The target is the phyllosphere-induced regulator PhyR from Methanobacteriales.

Target sequence: MDILIVEGESSTVSYLRTIIGRLGHEVVAVVSSGNEAVKKAGDLNPDLVLININLKGKMSGVESAKEIKNRYNIPIIFLTVFIKNCLVKSLQLPEDAVVLSKPISQGKLEYCISRVFSDKE

Starting minibinder: SDMEKLVEALLKDPELAPKIMEKLFEAAIGDDEKMEKVMEIVEKIYKKNESLGIRLHKRLFEKHQEILNNQ

Here is the predicted structure of the unmutated complex.
Amino acid sequence: MDILIVEGESSTVSYLRTIIGRLGHEVVAVVSSGNEAVKKAGDLNPDLVLININLKGKMSGVESAKEIKNRYNIPIIFLTVFIKNCLVKSLQLPEDAVVLSKPISQGKLEYCISRVFSDKE
Amino acid sequence: SDMEKLVEALLKDPELAPKIMEKLFEAAIGDDEKMEKVMEIVEKIYKKNESLGIRLHKRLFEKHQEILNNQ
């Protein structure tokens, strides 16, 4: 799979590249803002977007993810230190959103990928 | 443990808890080990008092956005 990473923290990006590679997938780009994420998703048409819910700039990770899904129908996994149920209640994150919570592990990422591609029903 | 004592103290003082957690969160920016501890405290509070946990979580998320946008 071709994966777009949207993350501003370089050590997190380095770790994600490592575990994505171990799972047999490819990182096609890394960006750090919501606006760049929307543009790169359109330009590269990745199979999946990993996006940090907290991004610098006016366009939040939630807003960016909604735009990418609405315009390009690309699946989203949110990356966050925050608790999913709290995000649903406080920030109107969809209840069916797939969240990769820190601490990140290869097993957690693999599970999140499986959820994204099997949750059509 | 020191973490469990802090969790219990924060549960007993819901007006002070957001101020303390905001300072701990701010100090943990850029330090993964500290951030894991901060979020563990929030999770423990959430499990014992869901509404307080949600309030803390929202305040920390907003503080994170504020810090990112001021860089």

All structures and outcomes here are predicted rather than measured, so real binding may differ.

For binding to the target, K58R is predicted to be roughly neutral. Lys58, on binder helix 4, rests against target Ser90. Arginine keeps that contact and adds a hydrogen bond to the serine's backbone, with no clear benefit. The starting design remains the current lead.

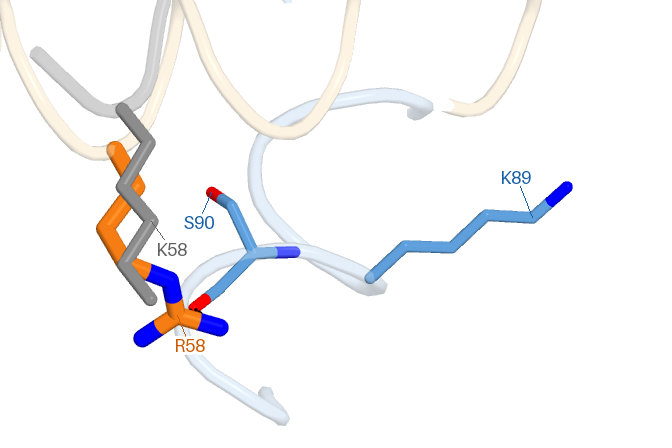
K58R beside target Lys89 and Ser90, with the old side chain in gray, the new one in orange and target residues in blue. Throughout, dashed lines are the polar contacts of just the one model drawn; some don't hold up in repeat predictions, and the text doesn't count them.

The computed effect of D32E with E40K, both on helix 3, is positive. Binder Asp32 has no stable contact with the target, whereas glutamate, one carbon longer, reaches target Pro103. Position 40 stays out of the interface, and binder His64 gains contact with target Phe82. The extra reach may help, but neither substitution is tested alone. Both carry forward into the current lead.

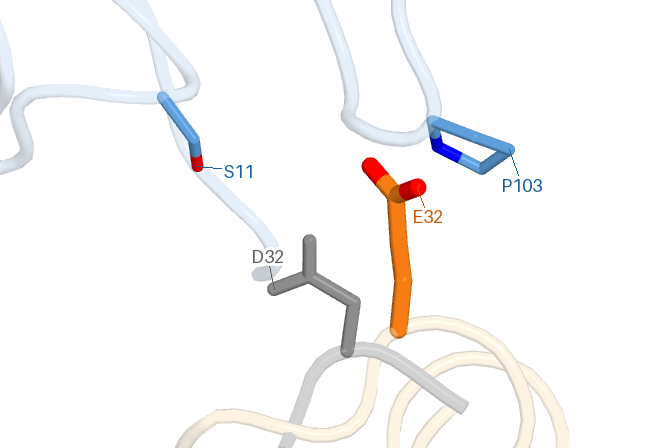
D32E with target Ser11 and Pro103.

Pairing I54E with L60W on helix 4 seems to hurt predicted binding badly. In the current lead, Ile54 lies against target Lys89 and Leu60 only grazes target Phe82. The variant cannot be placed reliably on the target, so contacts cannot show whether the new charge, the larger side chain or both are responsible.

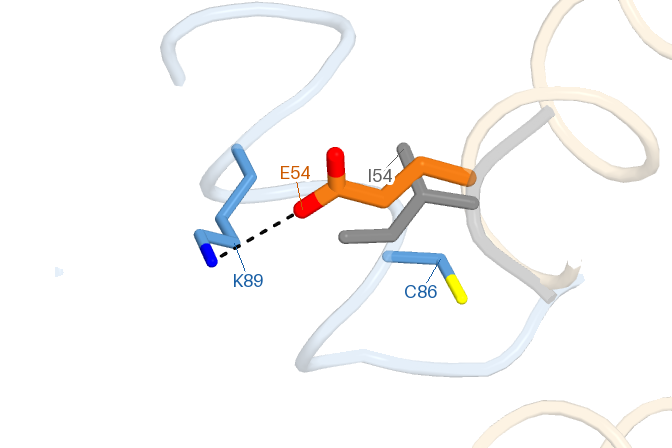
I54E with target Cys86 and Lys89.

Modelled affinity following I41V and Y46D, on helix 3, turns out lower. Binder Ile41 has no lasting target contact, but Tyr46 touches target Asn85 and Cys86 and hydrogen-bonds to target Lys89. Losing that ring is a plausible cause, though the substitutions come together and the variant's position on the target is uncertain.

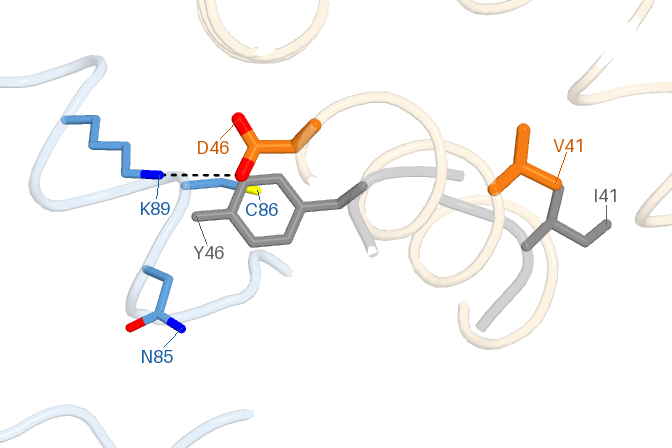
Y46D and I41V, shown with target Asn85, Cys86 and Lys89.

The calculations indicate that H57G with F61Y, on helix 4, is about neutral toward complex formation. Binder His57 contacts target Phe82, Ile83, Cys86 and Leu87 and hydrogen-bonds to the Ile83 backbone. Glycine gives up most of this. Binder Tyr61 keeps the phenylalanine's contacts and adds hydrogen bonds with target Ile53 and Asn54. Elsewhere, helix 4 gains contacts while helix 3 loses some. These changes may offset one another, and the current lead stays.

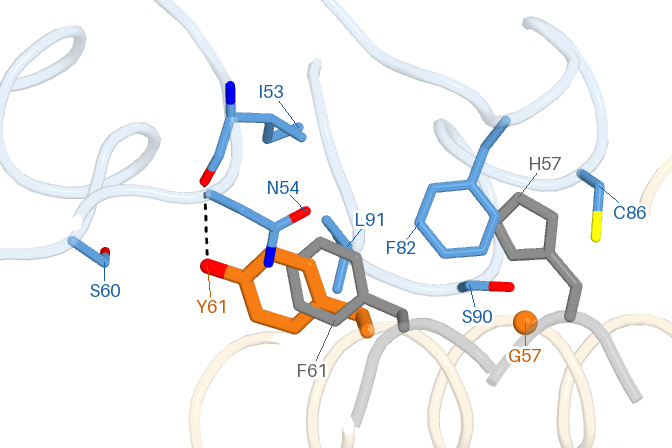
F61Y and H57G among target Ile53, Asn54, Phe82, Cys86 and Leu91.

For predicted binding, H57A with H64Y is also close to neutral. Of the target residues that binder His57 touches, alanine retains only Cys86. Farther along helix 4, Tyr64 meets target Asn54 but lacks the histidine's hydrogen bond to it and its contact with target Phe82. The contacts do not explain why these losses cost so little. The pair is not kept.

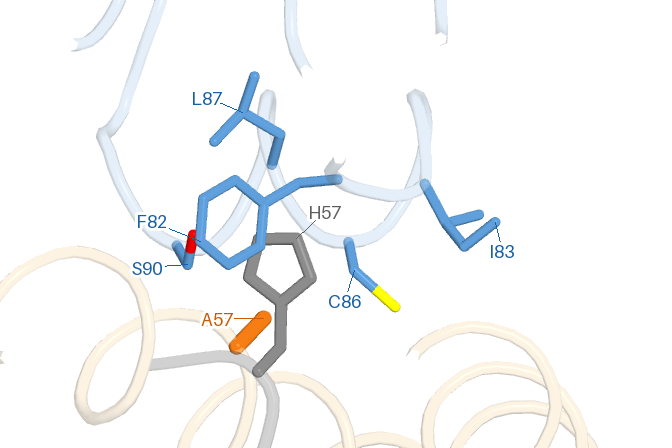
H57A with target Phe82, Ile83, Cys86 and Leu87.

The expected effect of E36D on binding is essentially neutral. Shortening this helix 3 side chain leaves only a glancing touch on target Pro103, suggesting that close contact from position 36 matters little. The current lead keeps Glu36.

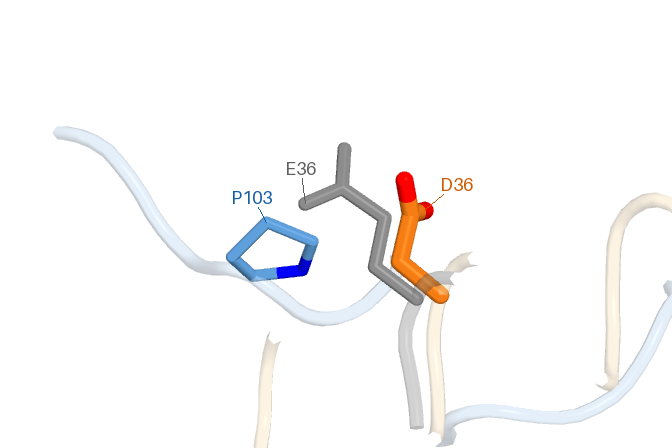
E36D next to target Pro103.

On its own, H64Y seems to help modelled binding a great deal, and it joins the current lead. Tyrosine loses the histidine's hydrogen bond to target Asn54 but stays against both Asn54 and Phe82, while binder Phe61 gains contact with target Leu87. The larger ring may cover this patch better. Since the same substitution brings no gain alongside H57A, removing binder His57 probably cancels its benefit.

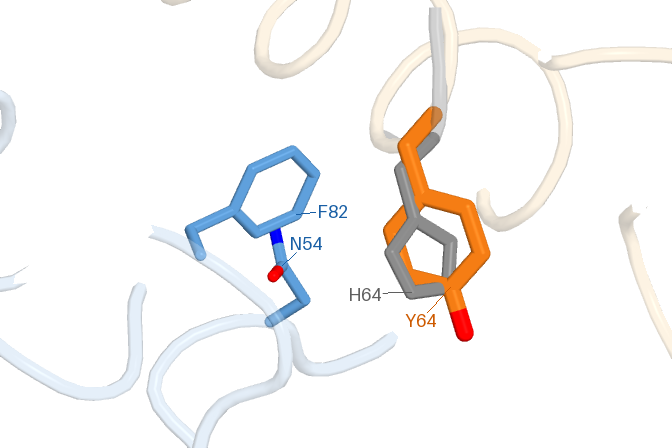
H64Y with target Asn54 and Phe82.

Predicted affinity following Y46D alone turns out much lower. Binder Tyr46 spans target Asn85 and Cys86, whereas aspartate reaches only Cys86. Nearby contacts also shift: target Ile83 gains binder Glu43 as a neighbor but loses its packing with binder His57. A short, charged side chain appears to be a poor replacement for a broad ring against this target helix.

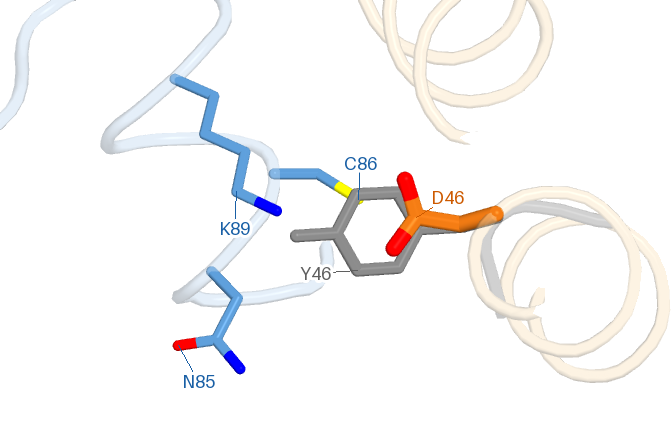
Y46D with target Asn85, Cys86 and Lys89.

The calculations indicate that M39V strongly disfavors complex formation. Binder Met39 extends from helix 3 to target Phe82, and with valine no dependable arrangement of the complex emerges. Both side chains are hydrophobic, so the likely difference is shape. Valine is shorter, branches close to the backbone and is less comfortable in a helix.

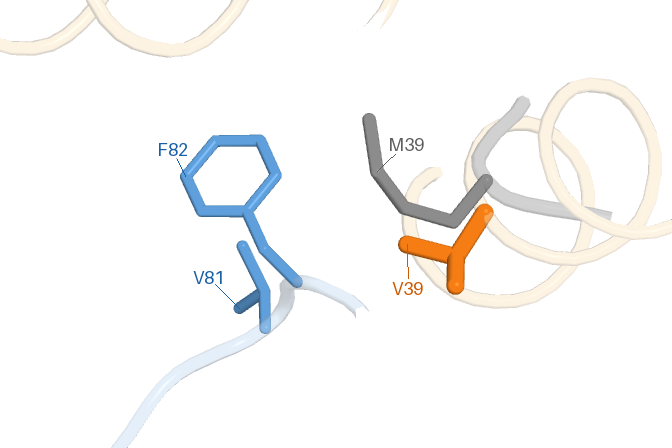
M39V with target Val81 and Phe82.

For binding to the target, F61Y alone is predicted to be highly detrimental. Binder Phe61 sits among target Ile53, Asn54, Phe82, Leu87 and Leu91, and tyrosine loses Ile53 and Leu87. A hydroxyl may be costly in this mostly hydrophobic pocket unless it finds a partner. In the earlier, neutral variant with Gly57 and His64, Tyr61 hydrogen-bonds to the backbone of target Ile53, but here that bond is absent.

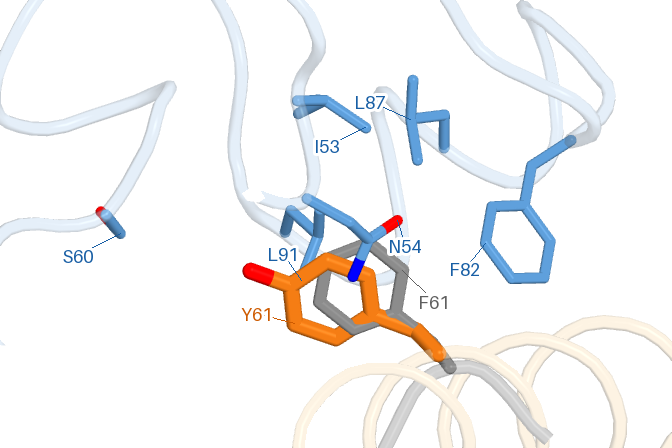
F61Y among target Ile53, Asn54, Phe82, Leu87 and Leu91.

The modelled effect of I54L on binding is positive, and this variant becomes the current lead. Leucine preserves the contact between helix 4 and target Lys89 and also reaches target Cys86. It has the same atoms as isoleucine but branches farther from the backbone, which may fit this surface better and generally suits a helix.

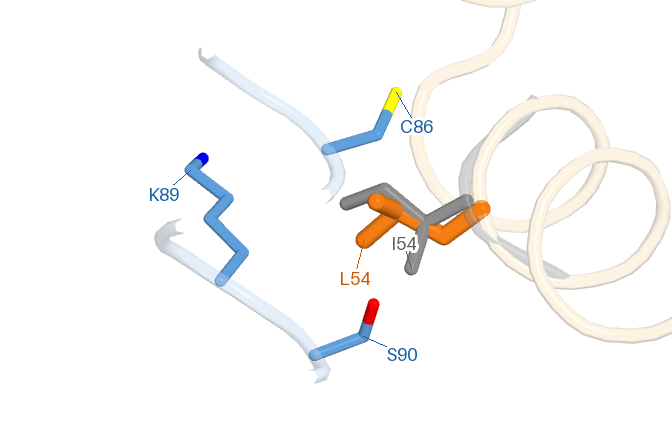
I54L with target Cys86, Lys89 and Ser90.

H57Y seems to hurt predicted binding severely. Binder His57 nestles against target Phe82, Ile83, Cys86 and Leu87, with its hydrogen bond to the Ile83 backbone. The tyrosine variant has no trustworthy bound structure to inspect. One possibility is that the larger ring crowds the site and cannot reproduce that bond.

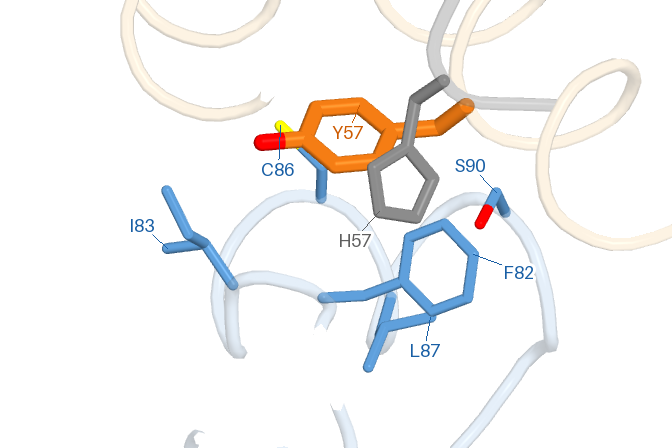
H57Y with target Phe82, Ile83, Cys86 and Leu87.

Computed affinity following Q65Y turns out lower. Gln65, on binder helix 4, hydrogen-bonds to target Asn54 and the backbone of Leu55. Tyrosine trades these for a bond to the backbone of target Gly57. A flexible amide that both donates and accepts hydrogen bonds probably matches this loop better.

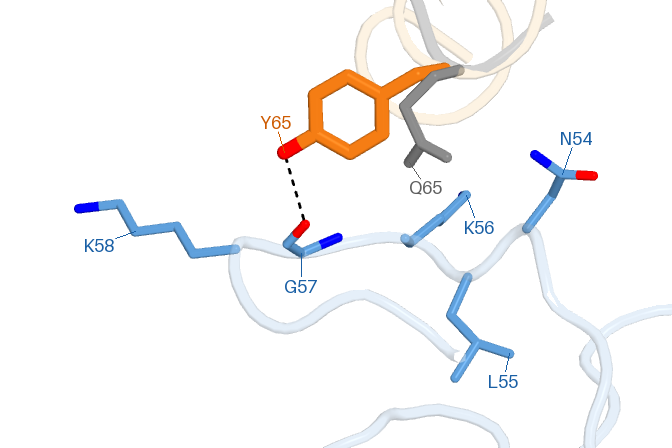
Q65Y with target Asn54, Leu55, Lys56 and Gly57.

The calculations indicate that F61Y with L68N strongly disfavors complex formation. Binder Tyr61 again loses target Ile53. Near the end of helix 4, Leu68 lies along target Asn54, Leu55 and Lys56, whereas asparagine rests only against Lys56 and adds a hydrogen bond to the Asn54 backbone. Because F61Y already fares badly alone, the share due to L68N is unclear.

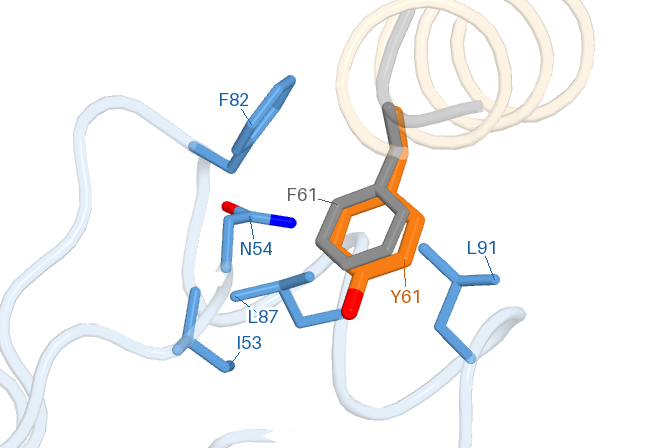
F61Y shown with target Ile53, Asn54, Phe82, Leu87 and Leu91.

For binding to the target, F25L with H57N is expected to be very detrimental. Phe25, on binder helix 2, touches target Phe82, and leucine loses that contact. Asparagine at position 57 keeps only target Cys86 and lacks the bond to the Ile83 backbone. Binder Glu32 also parts from target Pro103. Both substitutions uncover target Phe82, which may explain the drop, but their effects cannot be separated.

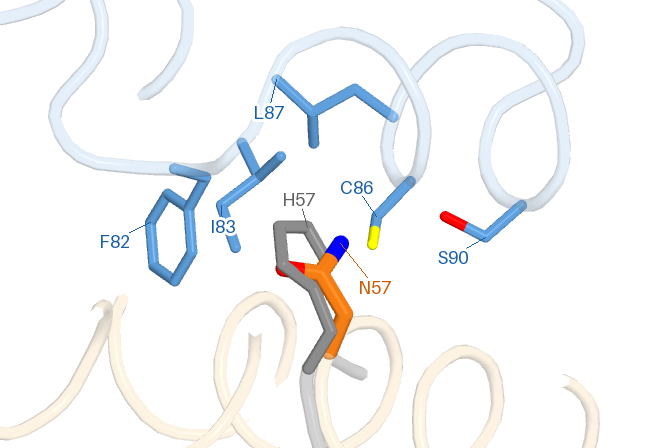
H57N with target Phe82, Ile83, Cys86 and Leu87.

The best design overall carries D32E, E40K, I54L and H64Y. It is predicted to bind far better than the starting design, and its interface is modelled with confidence.

Final sequence: SDMEKLVEALLKDPELAPKIMEKLFEAAIGDEEKMEKVMKIVEKIYKKNESLGLRLHKRLFEKYQEILNNQ

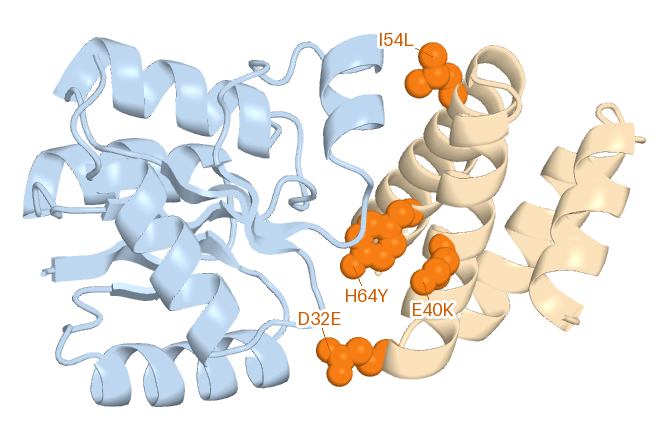
The final complex, with the target in pale blue, the binder in pale orange and side chains that differ from the start as orange spheres.

The predictions favor a binder that surrounds target Phe82 with aromatic and long hydrophobic side chains. That means methionine at binder position 39, phenylalanine at 61 and tyrosine at 64, with Phe25 possibly contributing. At binder position 57, histidine combines a compact ring with a hydrogen bond to the target backbone. Glycine and alanine break even there, but each is tested only with a second substitution.

Along the target helix bearing Asn85, Cys86 and Lys89, the models favor tyrosine at binder position 46 and leucine at 54, with binder Glu50 forming a salt bridge to target Lys89. The target loop from Asn54 to Gly57 takes hydrogen bonds from binder Gln65 and Asn69 and nonpolar contact from Leu68. Glutamate at binder position 32 reaches target Pro103, though its predicted benefit is seen only together with E40K.

The predictions argue against shortening binder Met39 to valine, replacing Tyr46 with a small acid, putting tyrosine at 57 or 65, and adding a hydroxyl without a partner at 61. A new hydrogen bond does not by itself improve modelled binding here, and a side chain's fit to the surface appears to matter more.